The starting design is a 125-residue nanobody that sits against strands and loops of a BIG2 domain-containing protein from a Bacteroidales bacterium.

Target: MRNRMIINSLVCFLCISCIRSDGENLIQEINNDFLERIELSKKHIIMNVGDEILLCDIITGKFFSDYENTIIITHYPSNITVPEYNWMSSDPMVAEIRDNKLIGIFPGEALLIVKVKGLDEEAICSVTVLE

Starting nanobody: QVQLVESGGGSVQAGGSLRLSCAASGTISNIYVMGWFRQAPGKEREGVAALLVSDGSTYYADSVKGRFTVSLDNAKNTVYLQMNSLKPEDTALYYCAAYKKRRLGEPPPRYSSYWGQGTQVTVSA

The predicted pose of the binder on its target:
């Protein structure tokens, strides 16, 4: 069938759901982008001024044993490529993101927000920095 | 122990400027952040501006961005709050605060935070 004509013809309209070199679609590195949702491992955190919390995806999170000082983001379904994330603080004076860490700056309340790059999917964690 | 002494408060007309000072003394070598809070009558205390001692990074509440500037004079161990374009809504008691990083095994934040006595700022229409 035309959809199975394969595969070294990258310029060829003989795309195979999709292109590659042997009998399958030209689905070379095509990620099956059916992201349903994301979740944060914590929805509320309390931290002190100067505390640092590491912001991890699910794969990176497996390498850290300090669960108390991490926030892990999980994507669903789990069998897709880890999404690209954008992390934000609603109030950098209270808590700021630097080098994949959330850092307690000054006492107050803020939101830690993560968005999936290019999609409308997001998750939120409330943050209290104590005096 | 850290002692913080504020000065520079007073009364000013709307649109005016004031400069608050907070002189720090004592065991100040491990202060992580210094900053300013304010509290107006009947309102909760709110953070105004902060400065990281290590790299001089500054942070501001949205209500004061572009009008207030926090700075540090390392030679005098003094933090300043330059307040420009003052509004009646800026009327409050202004407090300086200093924070050390919490260390493992130390008591809760009240042993790692220090406060000044407060200095009044009054902005009249």
């Amino acid at each position: 069938m035309r959809n199975r004509m394969i595969i070294n013809s990258l310029v060829c309209f003989l795309c195979i759901s999709c292109i590659r070199s042997d009998g399958e679609n030209l689905i070379q590195e095509i990620n099956n982008d059916f992201l349903e949702r994301i979740e944060l491992s914590k929805k509320h955190i309390i931290m002190n001024v100067g505390d640092e919390i590491l912001l991890c995806d699910i794969i990176t999170g497996k390498f850290f044993s300090d669960y108390e000082n991490t926030i892990i983001i999980t994507h669903y379904p789990s069998n897709i490529t880890v999404p690209e994330y954008n992390w934000m603080s609603s109030d950098p004076m209270v808590a700021e993101i630097r080098d994949n860490k959330l850092i307690g700056i000054f006492p107050g309340e803020a939101l830690l927000i993560v968005k999936v790059k290019g999609l409308d999917e997001e998750a939120i964690c409330s943050v209290t920095v104590l005096e | 122990q850290v002692q913080l002494v504020e000065s520079g408060g007073g009364s000013v007309q709307a649109g005016g400027s004031l400069r608050l000072s907070c002189a720090a003394s004592g065991t100040i070598s491990n202060i992580y952040v210094m900053g300013w809070f304010r509290q107006a009558p009947g309102k909760e205390r709110e953070g105004v501006a902060a400065l990281l001692v290590s790299d001089g990074s500054t942070y501001y509440a949205d209500s004061v961005k572009g009008r207030f500037t926090v700075s540090l004079d390392n030679a005098k161990n003094t933090v300043y709050l330059q307040m420009n374009s003052l509004k009646p809504e800026d009327t409050a008691l202004y407090y300086c605060a200093a924070y050390k990083k919490r260390r493992l095994g130390e008591p809760p934040p009240r042993y790692s935070s220090y406060w000044g006595q407060g200095t009044q700022v009054t902005v009249s229409a």

Numbering runs sequentially along each chain, without an antibody scheme. Binder Val33, Phe37, Ala50 and Tyr99 gather around target Phe106. CDR2 covers target Ile105 and reaches Glu96 and Arg98, while CDR1 and CDR3 meet the target's Asn48 to Gly50 stretch. All structures, and the effect of every swap, are computed rather than measured.

Swapping Gly105 to Gln in CDR3 is predicted to help binding. Neither residue makes a lasting contact with the target, so the interface offers no explanation. This variant becomes the working design.

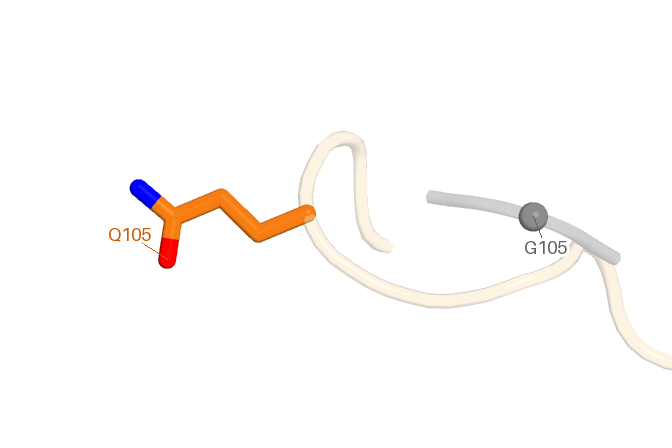
Gly105 to Gln, with no target residue near enough to draw; close-ups show old side chains in gray, new ones in orange and target residues in blue. Here and below, any dashes link polar atoms that lie close in one sampled model; the discussion ignores those that don't recur across predictions.

With Tyr32 to Ser and Val33 to Ala in CDR1, the modelled interaction loses much of its strength. Tyr32 lies against target Val49 and Gly50, and Val33 against Phe106. The smaller replacements probably give up that nonpolar cover, and no reliable pose emerges.

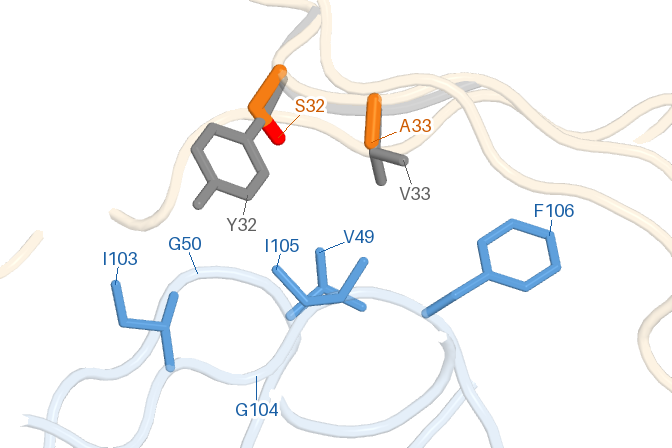
Tyr32 to Ser and Val33 to Ala, overlaid near target Val49, Gly50 and Phe106.

The variant carrying Gly35 to Asp in CDR1 and Ala50 to Leu in CDR2 is a far worse predicted binder than the working design. Gly35 grazes target Phe106 and Ala50 rests on it. Charge or bulk beside this ring could be the obstacle, though the variant's placement is too uncertain to tell.

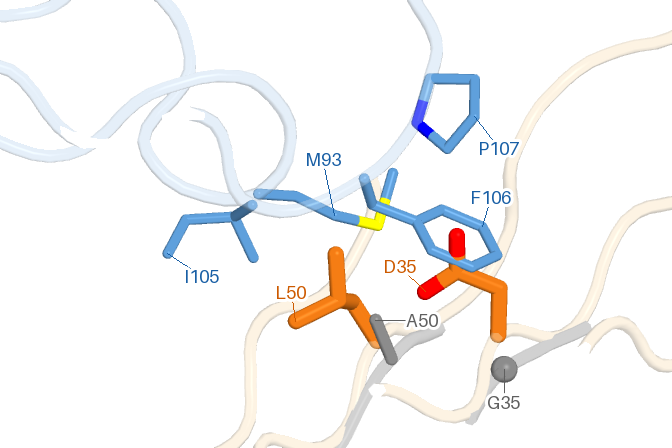
Gly35 to Asp and Ala50 to Leu, overlaid near target Ile105, Phe106 and Pro107.

Together, Tyr32 to Asn and Lys101 to Gln in CDR3 are expected to make the binder stick much less tightly. Both original residues touch target Gly50, and the lysine forms a salt bridge with target Glu52 that neutral glutamine cannot replace. The variant has no dependable pose, and the two effects cannot be separated.

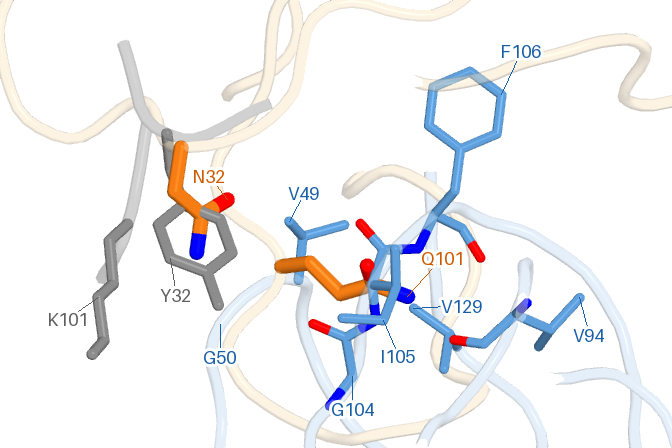
Tyr32 to Asn and Lys101 to Gln, overlaid near target Val49, Gly50 and Phe106.

Pairing Tyr32 to Arg with Ser113 to Asp in CDR3 hurts predicted binding badly. A flexible cation replaces the ring on target Val49 and Gly50, and an acid replaces a serine that brushes target Glu131. Repulsion there is conceivable, but no clear pose is available to confirm it.

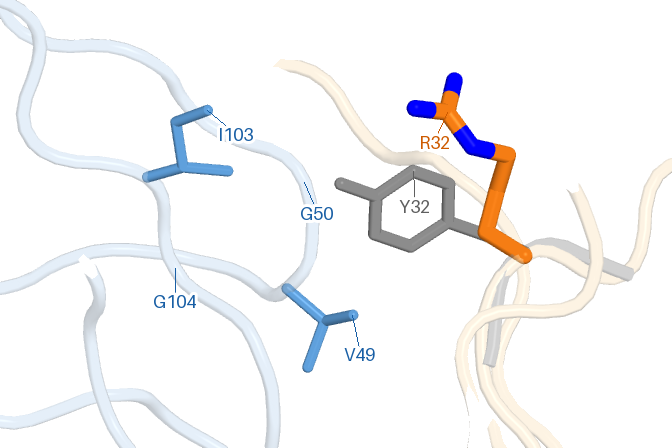
Tyr32 to Arg, overlaid near target Val49, Gly50 and Ile103.

After Met34 to Phe in CDR1 and Arg102 to Leu in CDR3, the computed interaction is far weaker, and the binder's position is unresolved. Met34 only skims target Phe106, as Arg102 does Asn48 and Val49, so these contacts do little to explain the loss.

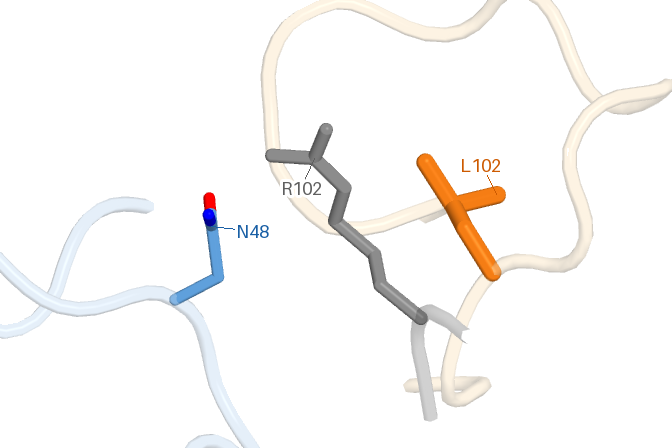
Arg102 to Leu, overlaid beside target Asn48.

Asp55 to Arg in CDR2, combined with Tyr99 to Leu in CDR3, gives a worse predicted binder. The salt bridge from Asp55 to target Arg98 disappears, as does the packing of Tyr99 on target Val49, Phe106, Pro107 and Glu131. The binder settles elsewhere, with Leu99 on target Phe63, Phe64 and Tyr67. Its Arg55 pairs with target Glu39 and hydrogen-bonds to Tyr76, but lies near the like-charged Arg37.

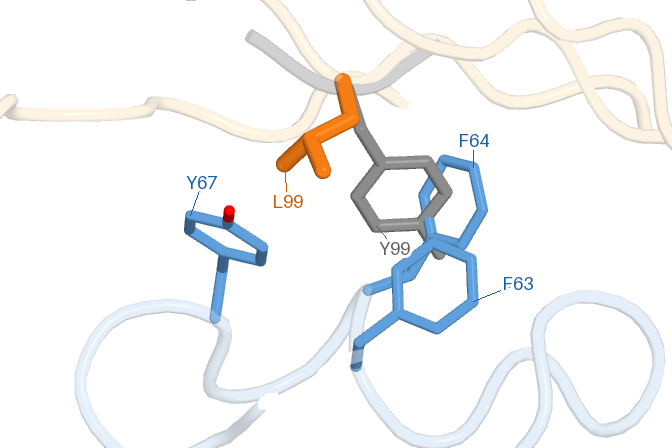
Tyr99 to Leu, with the old binder overlaid on the new pose, near target Phe63, Phe64 and Tyr67.

On its own, Tyr99 to Val greatly loosens the binder's modelled grip. The pose changes again, putting Val99 against target Phe63, Phe64 and Tyr67. This single swap suggests that the broad tyrosine ring holds the binder at the original site in a way a short branched side chain cannot.

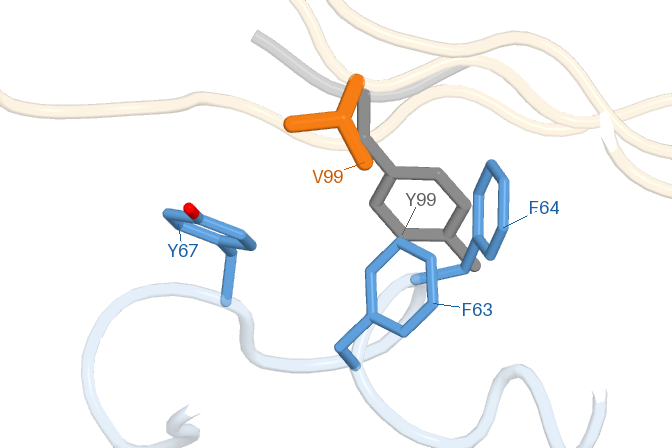
Tyr99 to Val, with the old binder overlaid on the new pose, near target Phe63, Phe64 and Tyr67.

Changing Tyr59 to Phe in CDR2 along with Lys101 to Ser does substantial harm to predicted binding, leaving no trustworthy pose. Tyr59 lies across target Pro92, Met93, Glu96 and Ile105 and hydrogen-bonds to Glu96 and Arg98. Phenylalanine lacks its hydroxyl, and serine cannot form the salt bridge to target Glu52, so either loss may matter.

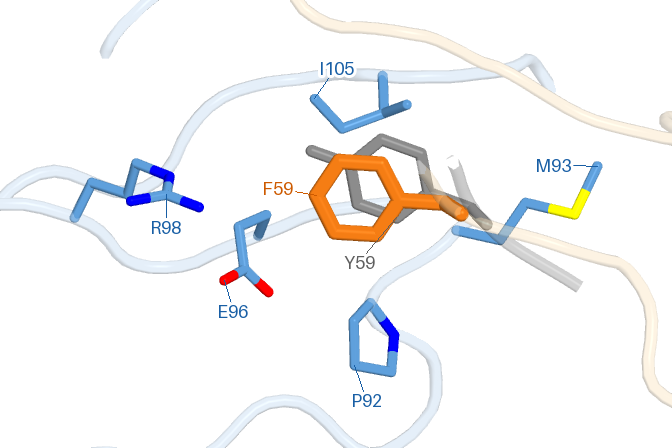
Tyr59 to Phe among target Pro92, Met93, Glu96, Arg98 and Ile105.

With Leu104 to Tyr and Tyr111 to Gln, both in CDR3, the modelled interaction gains strength. Neither original residue has a persistent target contact. Tyr104 now nestles against target Ile45, Met47 and Ile53, pairs backbone to backbone with Glu52 and makes a backbone hydrogen bond to Asn69. Gln111 rests on target Glu131 and hydrogen-bonds to its backbone.

The pose also shifts. Binder Tyr32 leaves target Val49 for Glu52 and Ile103, hydrogen-bonding to the glutamate, while binder Val33 and Leu52 lose their packing on Phe106 and Ile105, respectively. The new CDR3 contacts plausibly outweigh these losses, although neither swap can be credited alone. Both enter the working design.

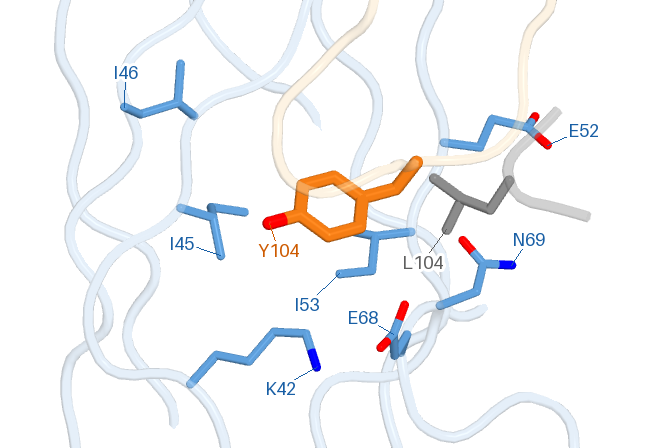
Leu104 to Tyr, with the old binder overlaid on the new pose, near target Ile45, Glu52, Ile53 and Asn69.

Tyr32 to Asn, this time with Lys100 to Pro in CDR3, yields a better predicted binder. Asn32 gives up the ring's packing but keeps a hydrogen bond to target Glu52 and adds one to the backbone of Gly50. Pro100, like the lysine, hardly meets target Val49 and Gly50, though it may stiffen the loop. The gain comes despite losing the salt bridge from binder Lys101 to Glu52 and the packing of binder Arg102 on target Asp51. Asn32 fared differently earlier, so its value probably depends on the pose or the accompanying swap. Both swaps are kept.

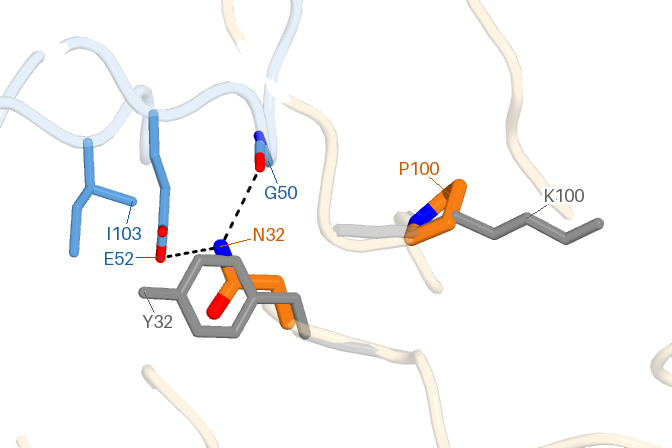
Tyr32 to Asn and Lys100 to Pro near target Gly50, Glu52 and Ile103.

Tyr99 to Leu, now alone, is expected to make the binder hold far less tightly, and no convincing pose remains. Although Tyr99 by now packs only against target Val49, a hydrophobic side chain is apparently not enough. The ring may also support the shape of CDR3.

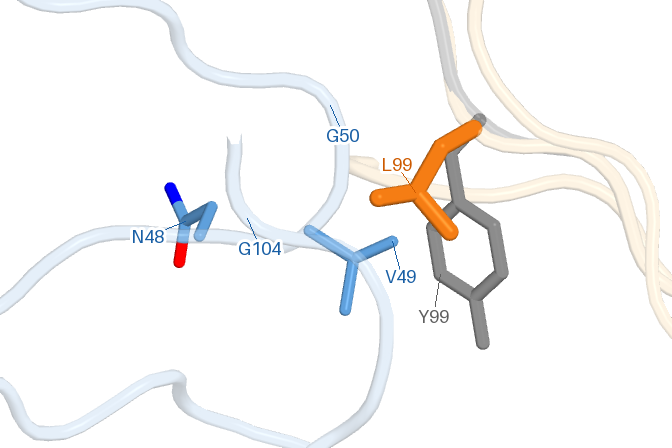
Tyr99 to Leu, overlaid near target Asn48, Val49 and Gly50.

The combination of Ala50 to Met and Tyr99 to Ser sharply impairs predicted binding, with no settled placement. Methionine may crowd target Phe106, while serine removes the ring from target Val49. Replacing Tyr99 could account for the result by itself.

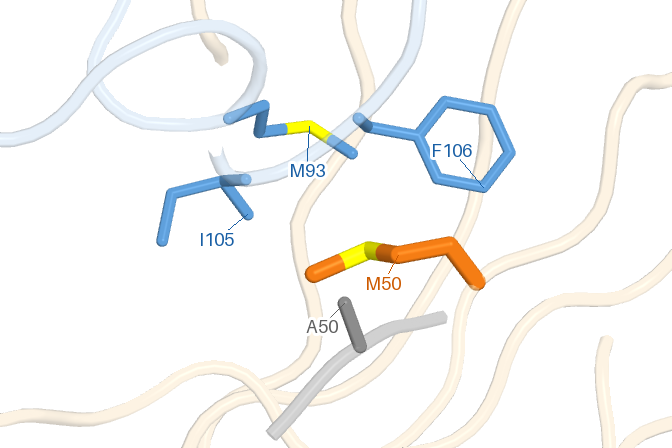
Ala50 to Met near target Met93, Ile105 and Phe106.

With Tyr59 to Arg and Pro109 to Lys in CDR3, the computed interaction weakens greatly. Arg59 forms a salt bridge with target Glu96 and still touches Met93, but loses Pro92 and Ile105. Lys109 retains the backbone hydrogen bond to target Asn48, and binder Trp115 gains contact with target Glu131. These additions seem not to offset the lost aromatic packing, the lost proline rigidity, or both.

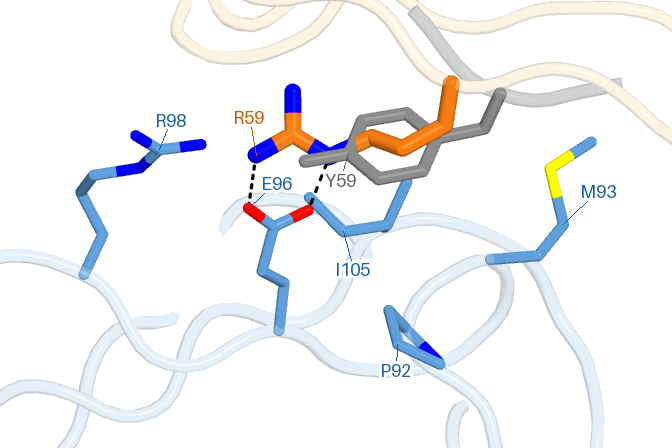
Tyr59 to Arg among target Pro92, Met93, Glu96, Arg98 and Ile105.

The variant with Asn32 to Val and Gln111 to Tyr is a much poorer predicted binder. Val32 touches target Gly50 but lacks the amide that hydrogen-bonds to Gly50 and Glu52. Gln111 lies on target Asn48 and Glu131 and bonds to the backbone of Leu130, whereas Tyr111 finds no stable contact. Losing these polar links probably contributes, in unknown shares.

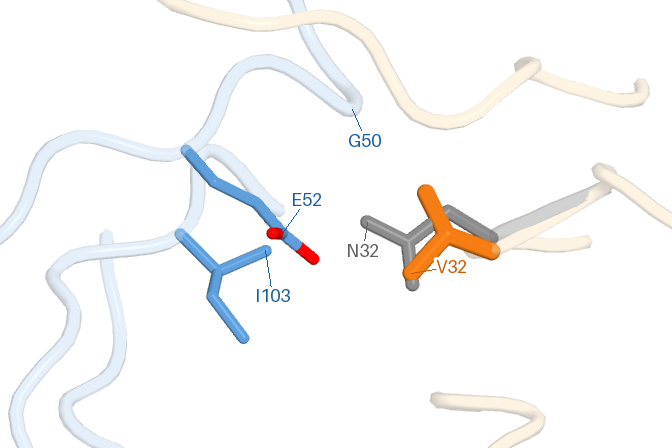
Asn32 to Val near target Gly50, Glu52 and Ile103.

The best design overall carries Tyr32 to Asn, Lys100 to Pro, Leu104 to Tyr, Gly105 to Gln and Tyr111 to Gln. It is predicted to bind far better than the start, with a confidently modelled interface.

Final nanobody: QVQLVESGGGSVQAGGSLRLSCAASGTISNINVMGWFRQAPGKEREGVAALLVSDGSTYYADSVKGRFTVSLDNAKNTVYLQMNSLKPEDTALYYCAAYPKRRYQEPPPRQSSYWGQGTQVTVSA

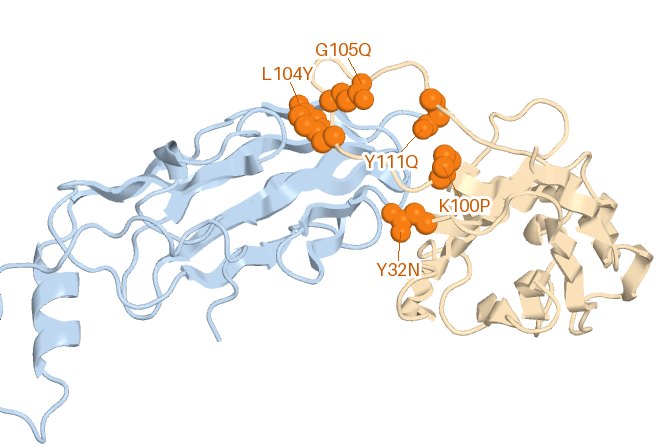
The final complex, with the target in pale blue, the binder in pale orange and side chains that differ from the start as orange spheres.

For this target, the predictions favor a binder that combines aromatic packing with backbone hydrogen bonds. Binder Tyr99, beside target Val49, has the clearest support, since single swaps show its importance. Tyr104 covers the target's nonpolar Ile45, Met47 and Ile53, and the backbones of binder Arg102 and Tyr104 pair with the target's Gly50 to Glu52 strand. Binder Phe37 and a small Ala50 accommodate target Phe106, while Tyr59 spans target Pro92, Met93, Glu96 and Ile105.

At the polar sites, the predictions favor amides at binder positions 32 and 111 in the final pose, along with Asp55 and Ser57 facing target Arg98, and Arg103 facing target Asp66. Pro100 and Gln105 belong to improved variants without an evident contact role. The main thing to avoid is a smaller, nonaromatic residue at 99. Bulk or charge crowding target Phe106, replacement of Tyr59 and loss of the amides also look unfavorable, though that evidence comes only from paired swaps.